# Nanobody mutations against ribosomal RNA small subunit methyltransferase G

The target was ribosomal RNA small subunit methyltransferase G from Alphaproteobacteria, and the binder was a 119-residue nanobody (VHH). The site spanned target loops and helices, with many charged side chains surrounding small nonpolar patches.

Target sequence, possibly a single domain: MTKNEIIKLYDIKKDKVILIDRYLKHLKKNNTQINLVGRSTLFNAWDRHVSDSLQLTQFIKNKKSKIIDLGTGAGIPGIIISIMGYNNIVMVDSKKKKIEFVKSCLSLLPIKPTLINSRIEDMKKITADFIVARALSPLFKLINYSLFFANNNTTMVFLKGRSVNIEINEAKKKFFFNYNLYKTKTSGDGFVVKIKNIKRK

Starting nanobody: QVQLVESGGGLVQAGGSLRLSCAASGSISSDNIMGWYRQAPGKQRELVAAISSEGYTAYADSVKGRFTISRDNAKNTVYLQMNSLKPGDTAVYYCNLEDYGEDDSYDYWGQGTQVTVSS

The predicted pose of the binder on its target:
């Protein structure tokens, strides 16, 4: 999808388009020194990085919902969700350089998310309404991490690749959970996986 | 930057066997999924078999009992043992890697290797 198609699809206001463009410019500049994202993805960053994050917002209707972004990396999806007006985001990554990059983006944001430099397994227990992730781990590991932050009302919304059905089958050996699959609207073969009601087997 | 190199394709008579291999090189995380996809002329690319880094496997129904996927994690190499080959197995076979690396690139493909099954 082109930038203009994505803007129309999600009805993105001009002030938010400007903030997203500033974030992407900052990402491109820093990616030359820190490998934050794959270099080939920068030519089509709206399609590869922004569109998928915007699709996640379709599952999160209340902008005050508590959201945890696991393994935020370059701040995707967390920074895009924040720009779209979600004001209760916790962004977690174990890599100090990644968190420092995201910290350098905070002046671009209307509301500053909480940043945590920690391994997920070392965090104090906190409860979230939504848990989001992109490319952090296999699905069964993401589910395992999510149990630490989940209650009965928590929804997990993950960006996954073409092998998502294999990952679901693998995770079903270890956990009970409900799920729905949604194709991403990007040019890739990706999926959004919505998960609820996790229990260990 | 990840590169995938397939080998082991060729011409074989129906009922015969082939073993495909695919070696992945470059910066690869310890968590990944390797697999084989195939594409016959005029058809869509379809899954044949996949294997996670923890050894969990999946197969297309059309190949169950005939094909076996395995991997060597130390060499980042995936294998496909193809037995009882049928003319309908004729296709280009592509190696695939889905990697959970830090650079947000998930999906790598080999150049493909031709498998031709004659009667």
């Amino acid at each position: 999808m082109t930038k203009n198609e994505i803007i129309k699809l999600y009805d993105i206001k001009k002030d938010k388009v400007i903030l997203i463009d500033r974030y992407l410019k900052h990402l491109k500049k820093n990616n030359t020194q820190i490998n934050l994202v794959g270099r080939s993805t920068l030519f089509n960053a709206w399609d590869r990085h922004v569109s998928d994050s915007l699709q996640l917002t379709q599952f999160i209707k209340n902008k005050k919902s508590k959201i945890i972004d696991l393994g935020t990396g370059a701040g995707i999806p967390g920074i895009i969700i924040s720009i779209m007006g979600y004001n209760n985001i916790v962004m977690v990554d174990s890599k100090k350089k990644k968190i420092e990059f995201v910290k350098s983006c905070l002046s671009l944001l209307p509301i500053k998310p909480t940043l945590i430099n920690s391994r997920i397994e070392d965090m104090k227990k906190i409860t979230a309404d939504f848990i989001v992730a992109r490319a952090l781990s296999p699905l069964f590991k993401l589910i395992n991490y999510s149990l630490f932050f989940a209650n009965n009302n928590t929804t997990m919304v993950f960006l996954k690749g073409r092998s998502v059905n294999i990952e679901i089958n693998e995770a079903k050996k270890k956990f009970f959970f409900n799920y729905n699959l949604y194709k991403t609207k990007t040019s890739g073969d990706g999926f959004v996986v919505k998960i609820k009601n996790i229990k260990r087997k | 930057q990840v590169q995938l190199v397939e080998s082991g394709g060729g011409l074989v008579q129906a009922g015969g066997s082939l073993r495909l291999s695919c070696a992945a090189s470059g910066s690869i995380s310890s968590d990944n999924i390797m697999g084989w996809y195939r594409q016959a002329p005029g058809k869509q690319r379809e899954l044949v078999a996949a294997i996670s880094s923890e050894g969990y496997t999946a197969y297309a129904d059309s190949v169950k009992g005939r094909f076996t996927i395995s991997r060597d994690n130390a060499k980042n190499t995936v294998y496909l043992q193809m037995n009882s080959l049928k003319p309908g197995d004729t296709a280009v076979y592509y190696c695939n890697l889905e990697d959970y690396g830090e650079d947000d690139s998930y999906d790598y493909w080999g150049q493909g290797t031709q498998v031709t099954v004659s009667s």

Residues are numbered sequentially along each chain, without an antibody numbering scheme. At the start, binder D31, E54, D104 and D107 formed salt bridges with target K141, K174, R134 and R162, respectively. Binder Y56 lay against target E170 and K173, and binder Y100 against target S137, P138 and E167.

All structures and binding changes were computed predictions, not measurements. Each candidate was made from the best design so far, called the incumbent, and compared with it.

## 1. A50F

With A50F, the binder's predicted hold on the target loosened, and alanine was kept. In CDR2, A50 had only grazed target I166, and the mutant could not be placed reliably on the target. The space may have been too small for a phenyl ring.

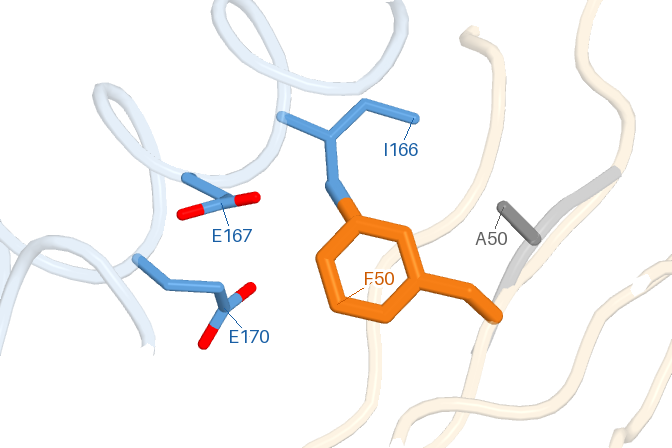
A50F, with the old side chain in gray, the new one in orange, and target I166, E167 and E170 in blue. Throughout, dashed lines are the polar contacts of just the one model drawn; the discussion ignores those that don't recur across predictions.

## 2. Y56F + D107E

As a variant of the incumbent, Y56F + D107E was predicted to be a stronger binder, and both mutations were carried forward. Without its hydroxyl, the CDR2 ring still lay against target E170 and K173 and also met N169. In CDR3, the longer E107 kept the salt bridge to target R162 and added packing against it. Either mutation, or both, could have supplied the gain.

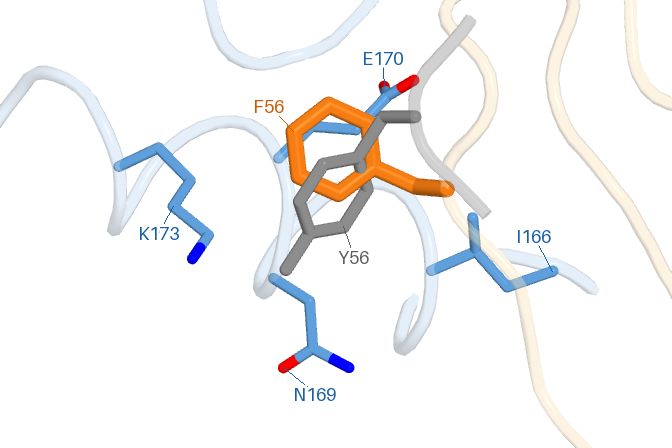
Y56F beside target I166, N169, E170 and K173.

## 3. Y100W

Following Y100W, the modelled complex showed impaired binding, so the incumbent stood. In CDR3, Y100 had rested against target E167 and hydrogen-bonded to it. The mutant gave no dependable pose, leaving it unclear why the larger ring fared worse in this design.

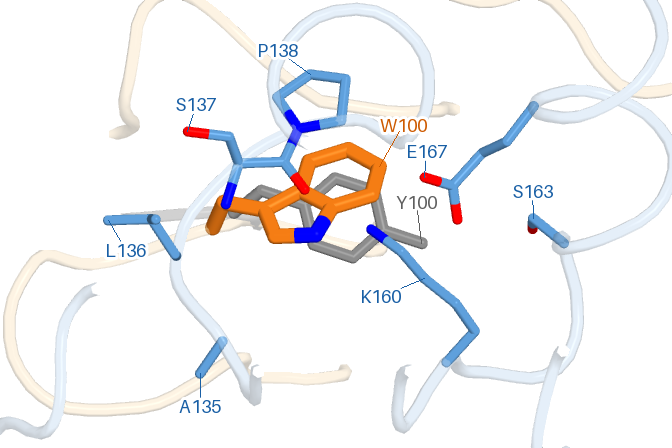
Y100W among target A135, L136, S137, P138, K160, S163 and E167.

## 4. E102D

E102D was flagged as possibly neutral for predicted affinity and was not adopted. E102 in CDR3 had packed against target K95 and formed a salt bridge with it, whereas the shorter aspartate found no consistent partner. The bridge from binder D104 to target R134 also disappeared, suggesting that these charge pairs contributed little overall.

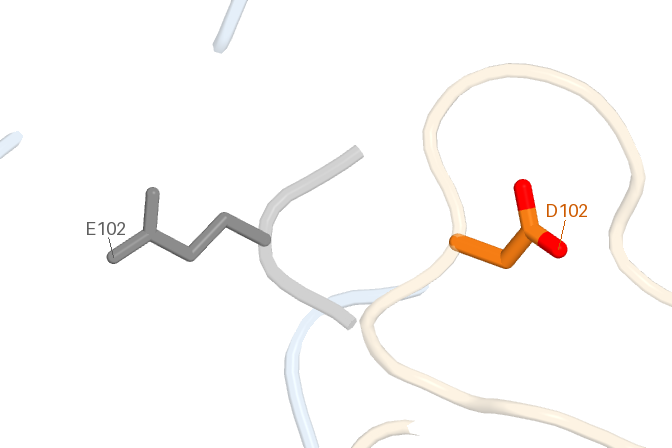
E102D, with the old binder overlaid on the new pose and no target residue near enough to draw.

## 5. D31E

With D31E, the computed hold on the target was essentially unchanged, and aspartate stayed. Both acids at this CDR1 position touched target P138 and formed a salt bridge with K141, and glutamate added packing against that lysine. The pairing apparently tolerated an extra methylene.

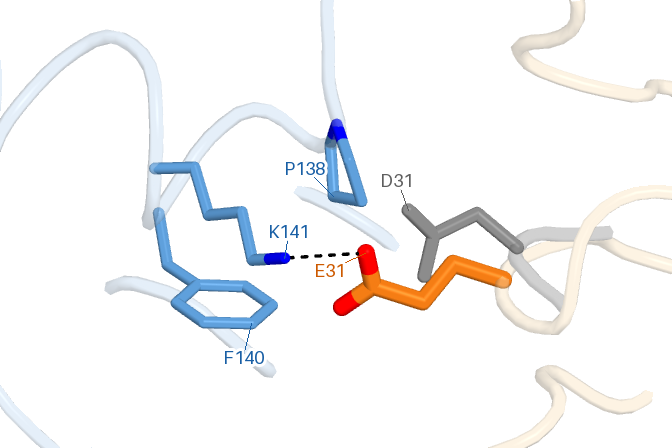
D31E near target P138, F140 and K141.

## 6. F56K + E98Y

Compared with the incumbent, F56K + E98Y was predicted to be a far weaker binder and was dropped. Binder F56 had covered target N169, E170 and K173, while E98 in CDR3 had contacted target R162 and hydrogen-bonded to S163. No reliable arrangement emerged for the mutant. Lysine may have been repelled by target K173, or tyrosine may have crowded the target loop, but their effects could not be separated.

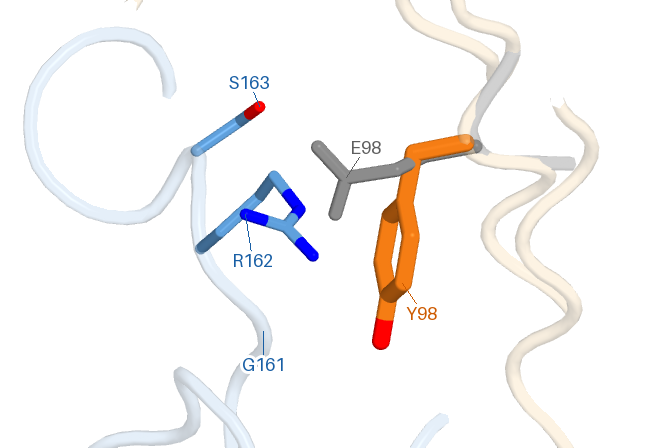
E98Y near target G161, R162 and S163, with the variant overlaid on the earlier design's pose.

## 7. Y106R

Following Y106R, the complex showed about the same predicted binding, and tyrosine was retained. Neither the incumbent's tyrosine nor the new arginine made a lasting target contact from this CDR3 position, which probably explained why such different chemistry was tolerated.

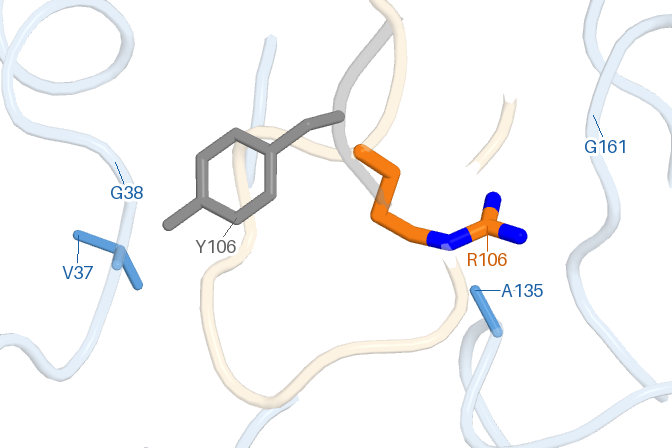
Y106R with target V37, G38, A135 and G161.

## 8. D31N + Y106R

D31N + Y106R was flagged for a possible loss of predicted affinity and was set aside. Binder D31 had touched target P138 and paired with K141, while binder Y106 had no stable partner. The mutant's placement was uncertain. Because Y106R alone had been neutral, the likelier cause was D31N, which kept the side chain's size but removed the charge needed for a salt bridge.

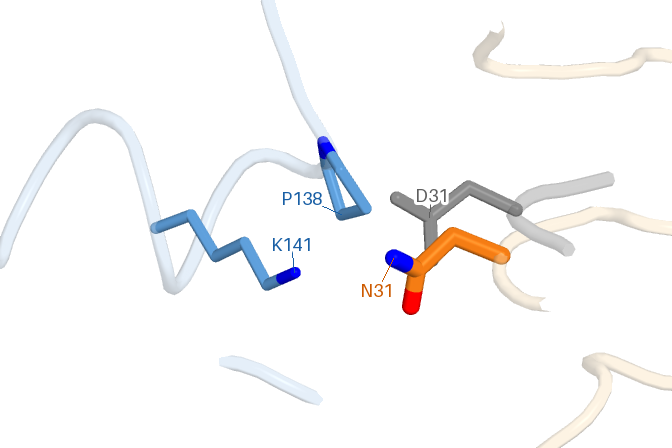
D31N next to target P138 and K141.

## 9. G101I + D104N

With G101I + D104N, the binder's modelled grip loosened, and neither CDR3 mutation was kept. G101 had brushed target A135, but isoleucine made no persistent contact. D104 had formed a salt bridge with target R134, whereas N104 made a backbone-to-backbone hydrogen bond with target A135.

Elsewhere, binder Y100 gained a hydrogen bond to target K160, binder D103 and S105 met target L136 and A135 respectively, and binder E102 lost its bridge to target K95. The loop appeared to have settled less favorably, though neither mutation could be singled out.

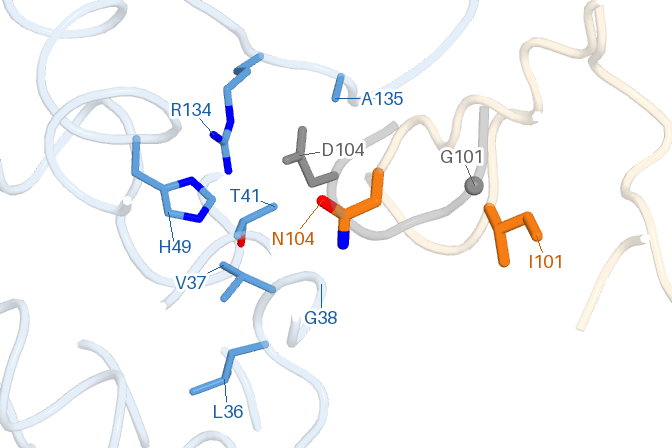
G101I + D104N with target L36, V37, G38, T41, H49, R134 and A135.

## 10. Y106L

As a variant of the incumbent, Y106L was predicted to bind about equally well and was not taken up. Leucine packed against target A135, where tyrosine had made no sustained contact. That small nonpolar addition in CDR3 seemed too little to matter.

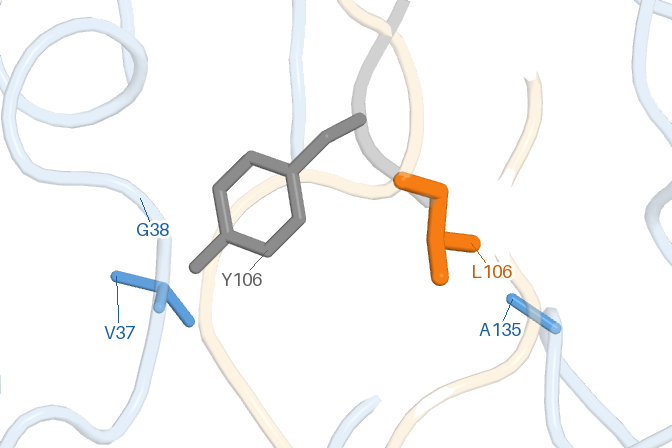
Y106L near target V37, G38 and A135.

## 11. E107Q

Following E107Q, the complex showed severely impaired computed binding, so glutamate stayed. Binder E107 had packed against target R162 and formed a salt bridge with it, and the mutant had no convincing bound pose. Glutamine has nearly the same shape but no charge, so the result pointed to a need for an acid opposite this arginine.

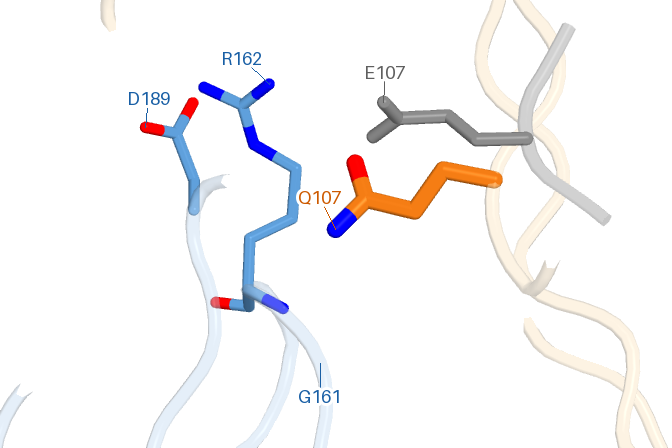
E107Q with target G161, R162 and D189.

## 12. I33Q

I33Q was flagged for a possible large loss of predicted affinity and was discarded. In CDR1, I33 had nestled against target S163 and E167, while the glutamine variant could not be positioned with confidence. A branched, nonpolar side chain may have provided packing that a flexible amide could not, even beside polar target residues.

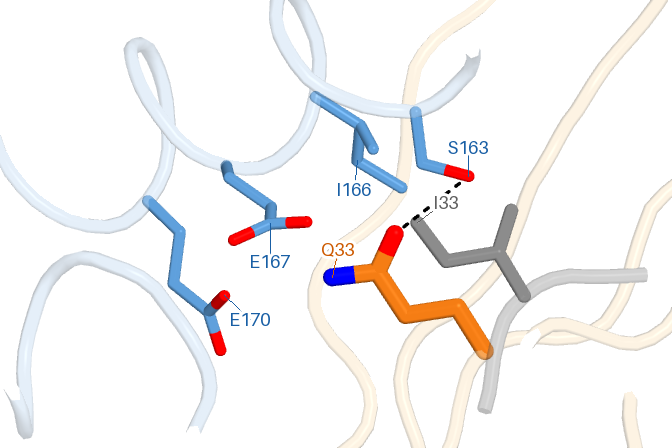
I33Q beside target S163, I166, E167 and E170.

## 13. E98I

With E98I, the predicted hold on the target tightened, and this candidate became the incumbent. Glutamate had packed against target R162 and S163 and hydrogen-bonded to the serine. Isoleucine kept only the S163 packing.

Elsewhere, binder E54 gained a salt bridge to target K174, binder F56 reached target I166, and binder Y100 hydrogen-bonded to target K160, although binder I33 left target S163. Burying a carboxylate is costly because it must shed water, so a compact nonpolar residue may have let the surfaces settle together more easily.

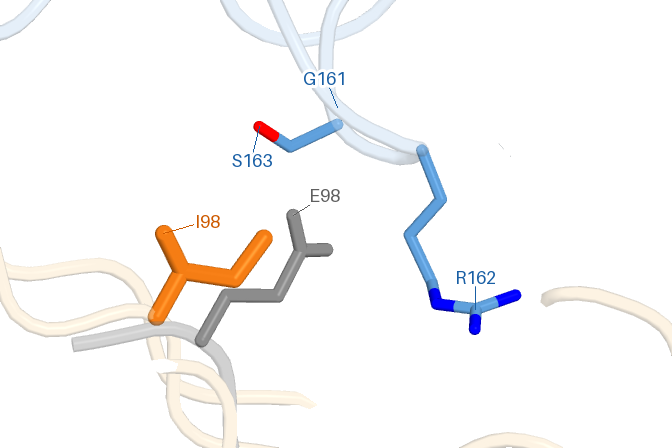
E98I beside target G161, R162 and S163.

## 14. D31W

Relative to the incumbent, D31W was expected to be a far weaker binder and was rejected. Tryptophan still lay against target P138 and K141 but could not form the aspartate's salt bridge. Binder F56 also lost target I166 and N169, and binder Y100 lost its bond to target K160, while binder I33 gained target I166. Together with the earlier mutations here, this suggested that packing could not replace negative charge.

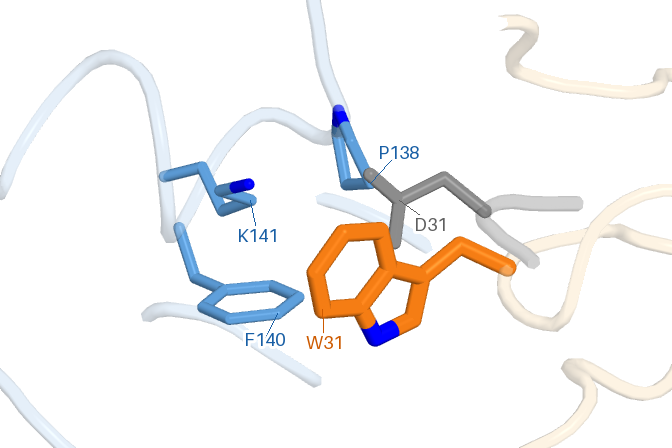
D31W with target P138, F140 and K141.

## 15. Y100W

Following Y100W, the modelled complex showed greatly improved binding, and the mutation was carried forward. Tyrosine had packed against target S137, P138 and E167 and hydrogen-bonded to K160 and E167. Tryptophan kept that packing, extended it to target A135, and hydrogen-bonded to the S137 backbone instead. Binder Y106 gained contact with target G38, while binder I33 left target E167 and binder E54 lost its bridge to target K174.

The same mutation had fared worse in candidate 3, and the two parent designs differed only by E98I. The benefit therefore depended on binder position 98, perhaps because isoleucine let CDR3 seat the broader indole ring against the target loop.

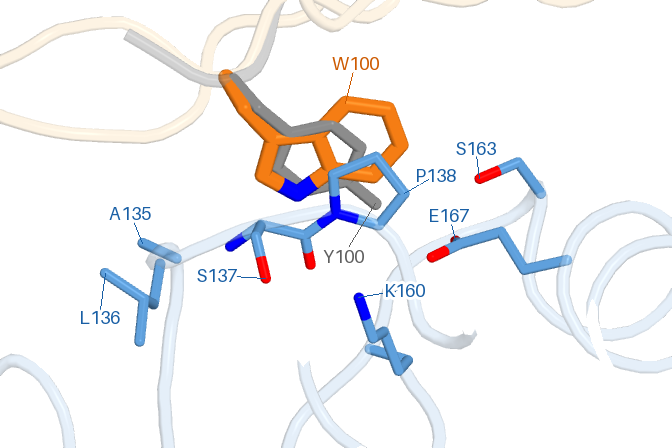
Y100W with target A135, L136, S137, P138, K160, S163 and E167.

## 16. D31N + F56E

D31N + F56E was flagged for a possible steep fall in predicted affinity, and the incumbent remained. The mutations removed both the charge paired with target K141 and the ring covering target I166, N169, E170 and K173. No trustworthy pose resulted. Either loss could have contributed, as could repulsion between the new glutamate and target E170.

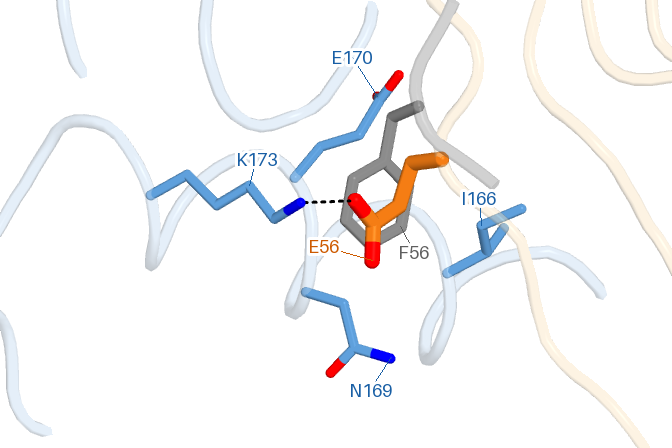
F56E near target I166, N169, E170 and K173.

## 17. F56Y

With F56Y, the binder's computed hold was about the same, and phenylalanine was kept. Both rings covered target I166, N169, E170 and K173, although binder A50 lost contact with target I166. The hydroxyl seemed unimportant. This hinted that D107E had supplied the gain in candidate 2, but the surrounding design had since changed.

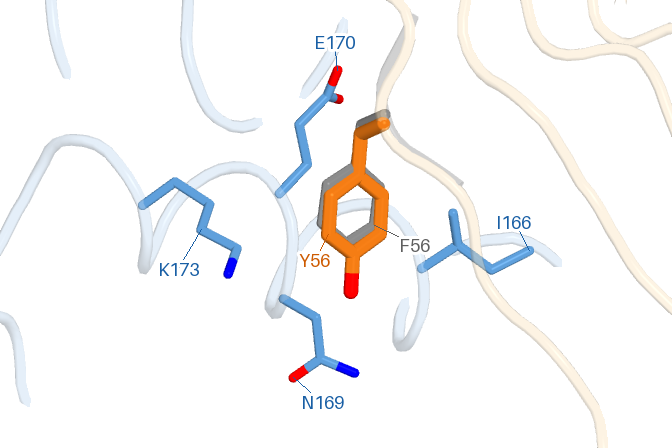
F56Y beside target I166, N169, E170 and K173.

## The final design

The best design was candidate 15, carrying Y56F + E98I + Y100W + D107E. It was predicted to bind far better than the starting nanobody, and its interface was modelled with confidence.

Final nanobody: QVQLVESGGGLVQAGGSLRLSCAASGSISSDNIMGWYRQAPGKQRELVAAISSEGFTAYADSVKGRFTISRDNAKNTVYLQMNSLKPGDTAVYYCNLIDWGEDDSYEYWGQGTQVTVSS

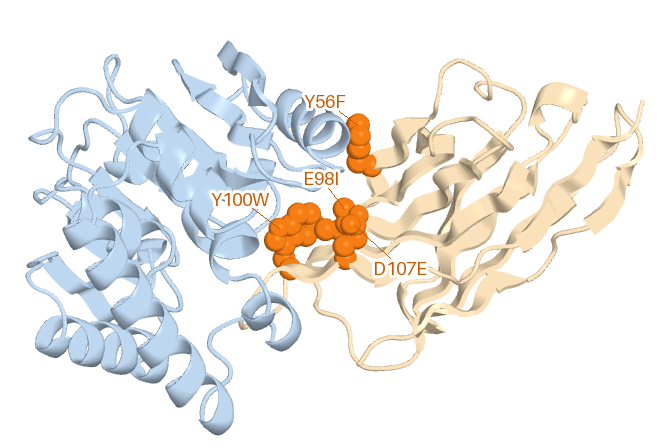
The whole final complex, with the target in pale blue, the binder in pale orange, and side chains that differ from the start as orange spheres.

## What this target wanted from a binder

The predictions favored acids at binder positions 31 and 107, opposite target K141 and R162. Either aspartate or glutamate could form these salt bridges. The bridges from binder E102 and D104 to target K95 and R134 seemed more dispensable, and binder position 106 accepted tyrosine, arginine or leucine.

They also favored aromatic and nonpolar packing: phenylalanine or tyrosine at binder position 56 along the target helix from I166 to K173, and isoleucine at binder positions 33 and 98. Tryptophan at binder position 100 suited the target loop from A135 to P138, but only with binder I98 in place.

The changes to avoid, by these predictions, were removing the charge at binder position 31 or 107, placing glutamine at 33 or phenylalanine at 50, and combining W100 with E98. Charged residues at 56, tyrosine at 98 and G101I + D104N were also disfavored, although that evidence came only from paired mutations.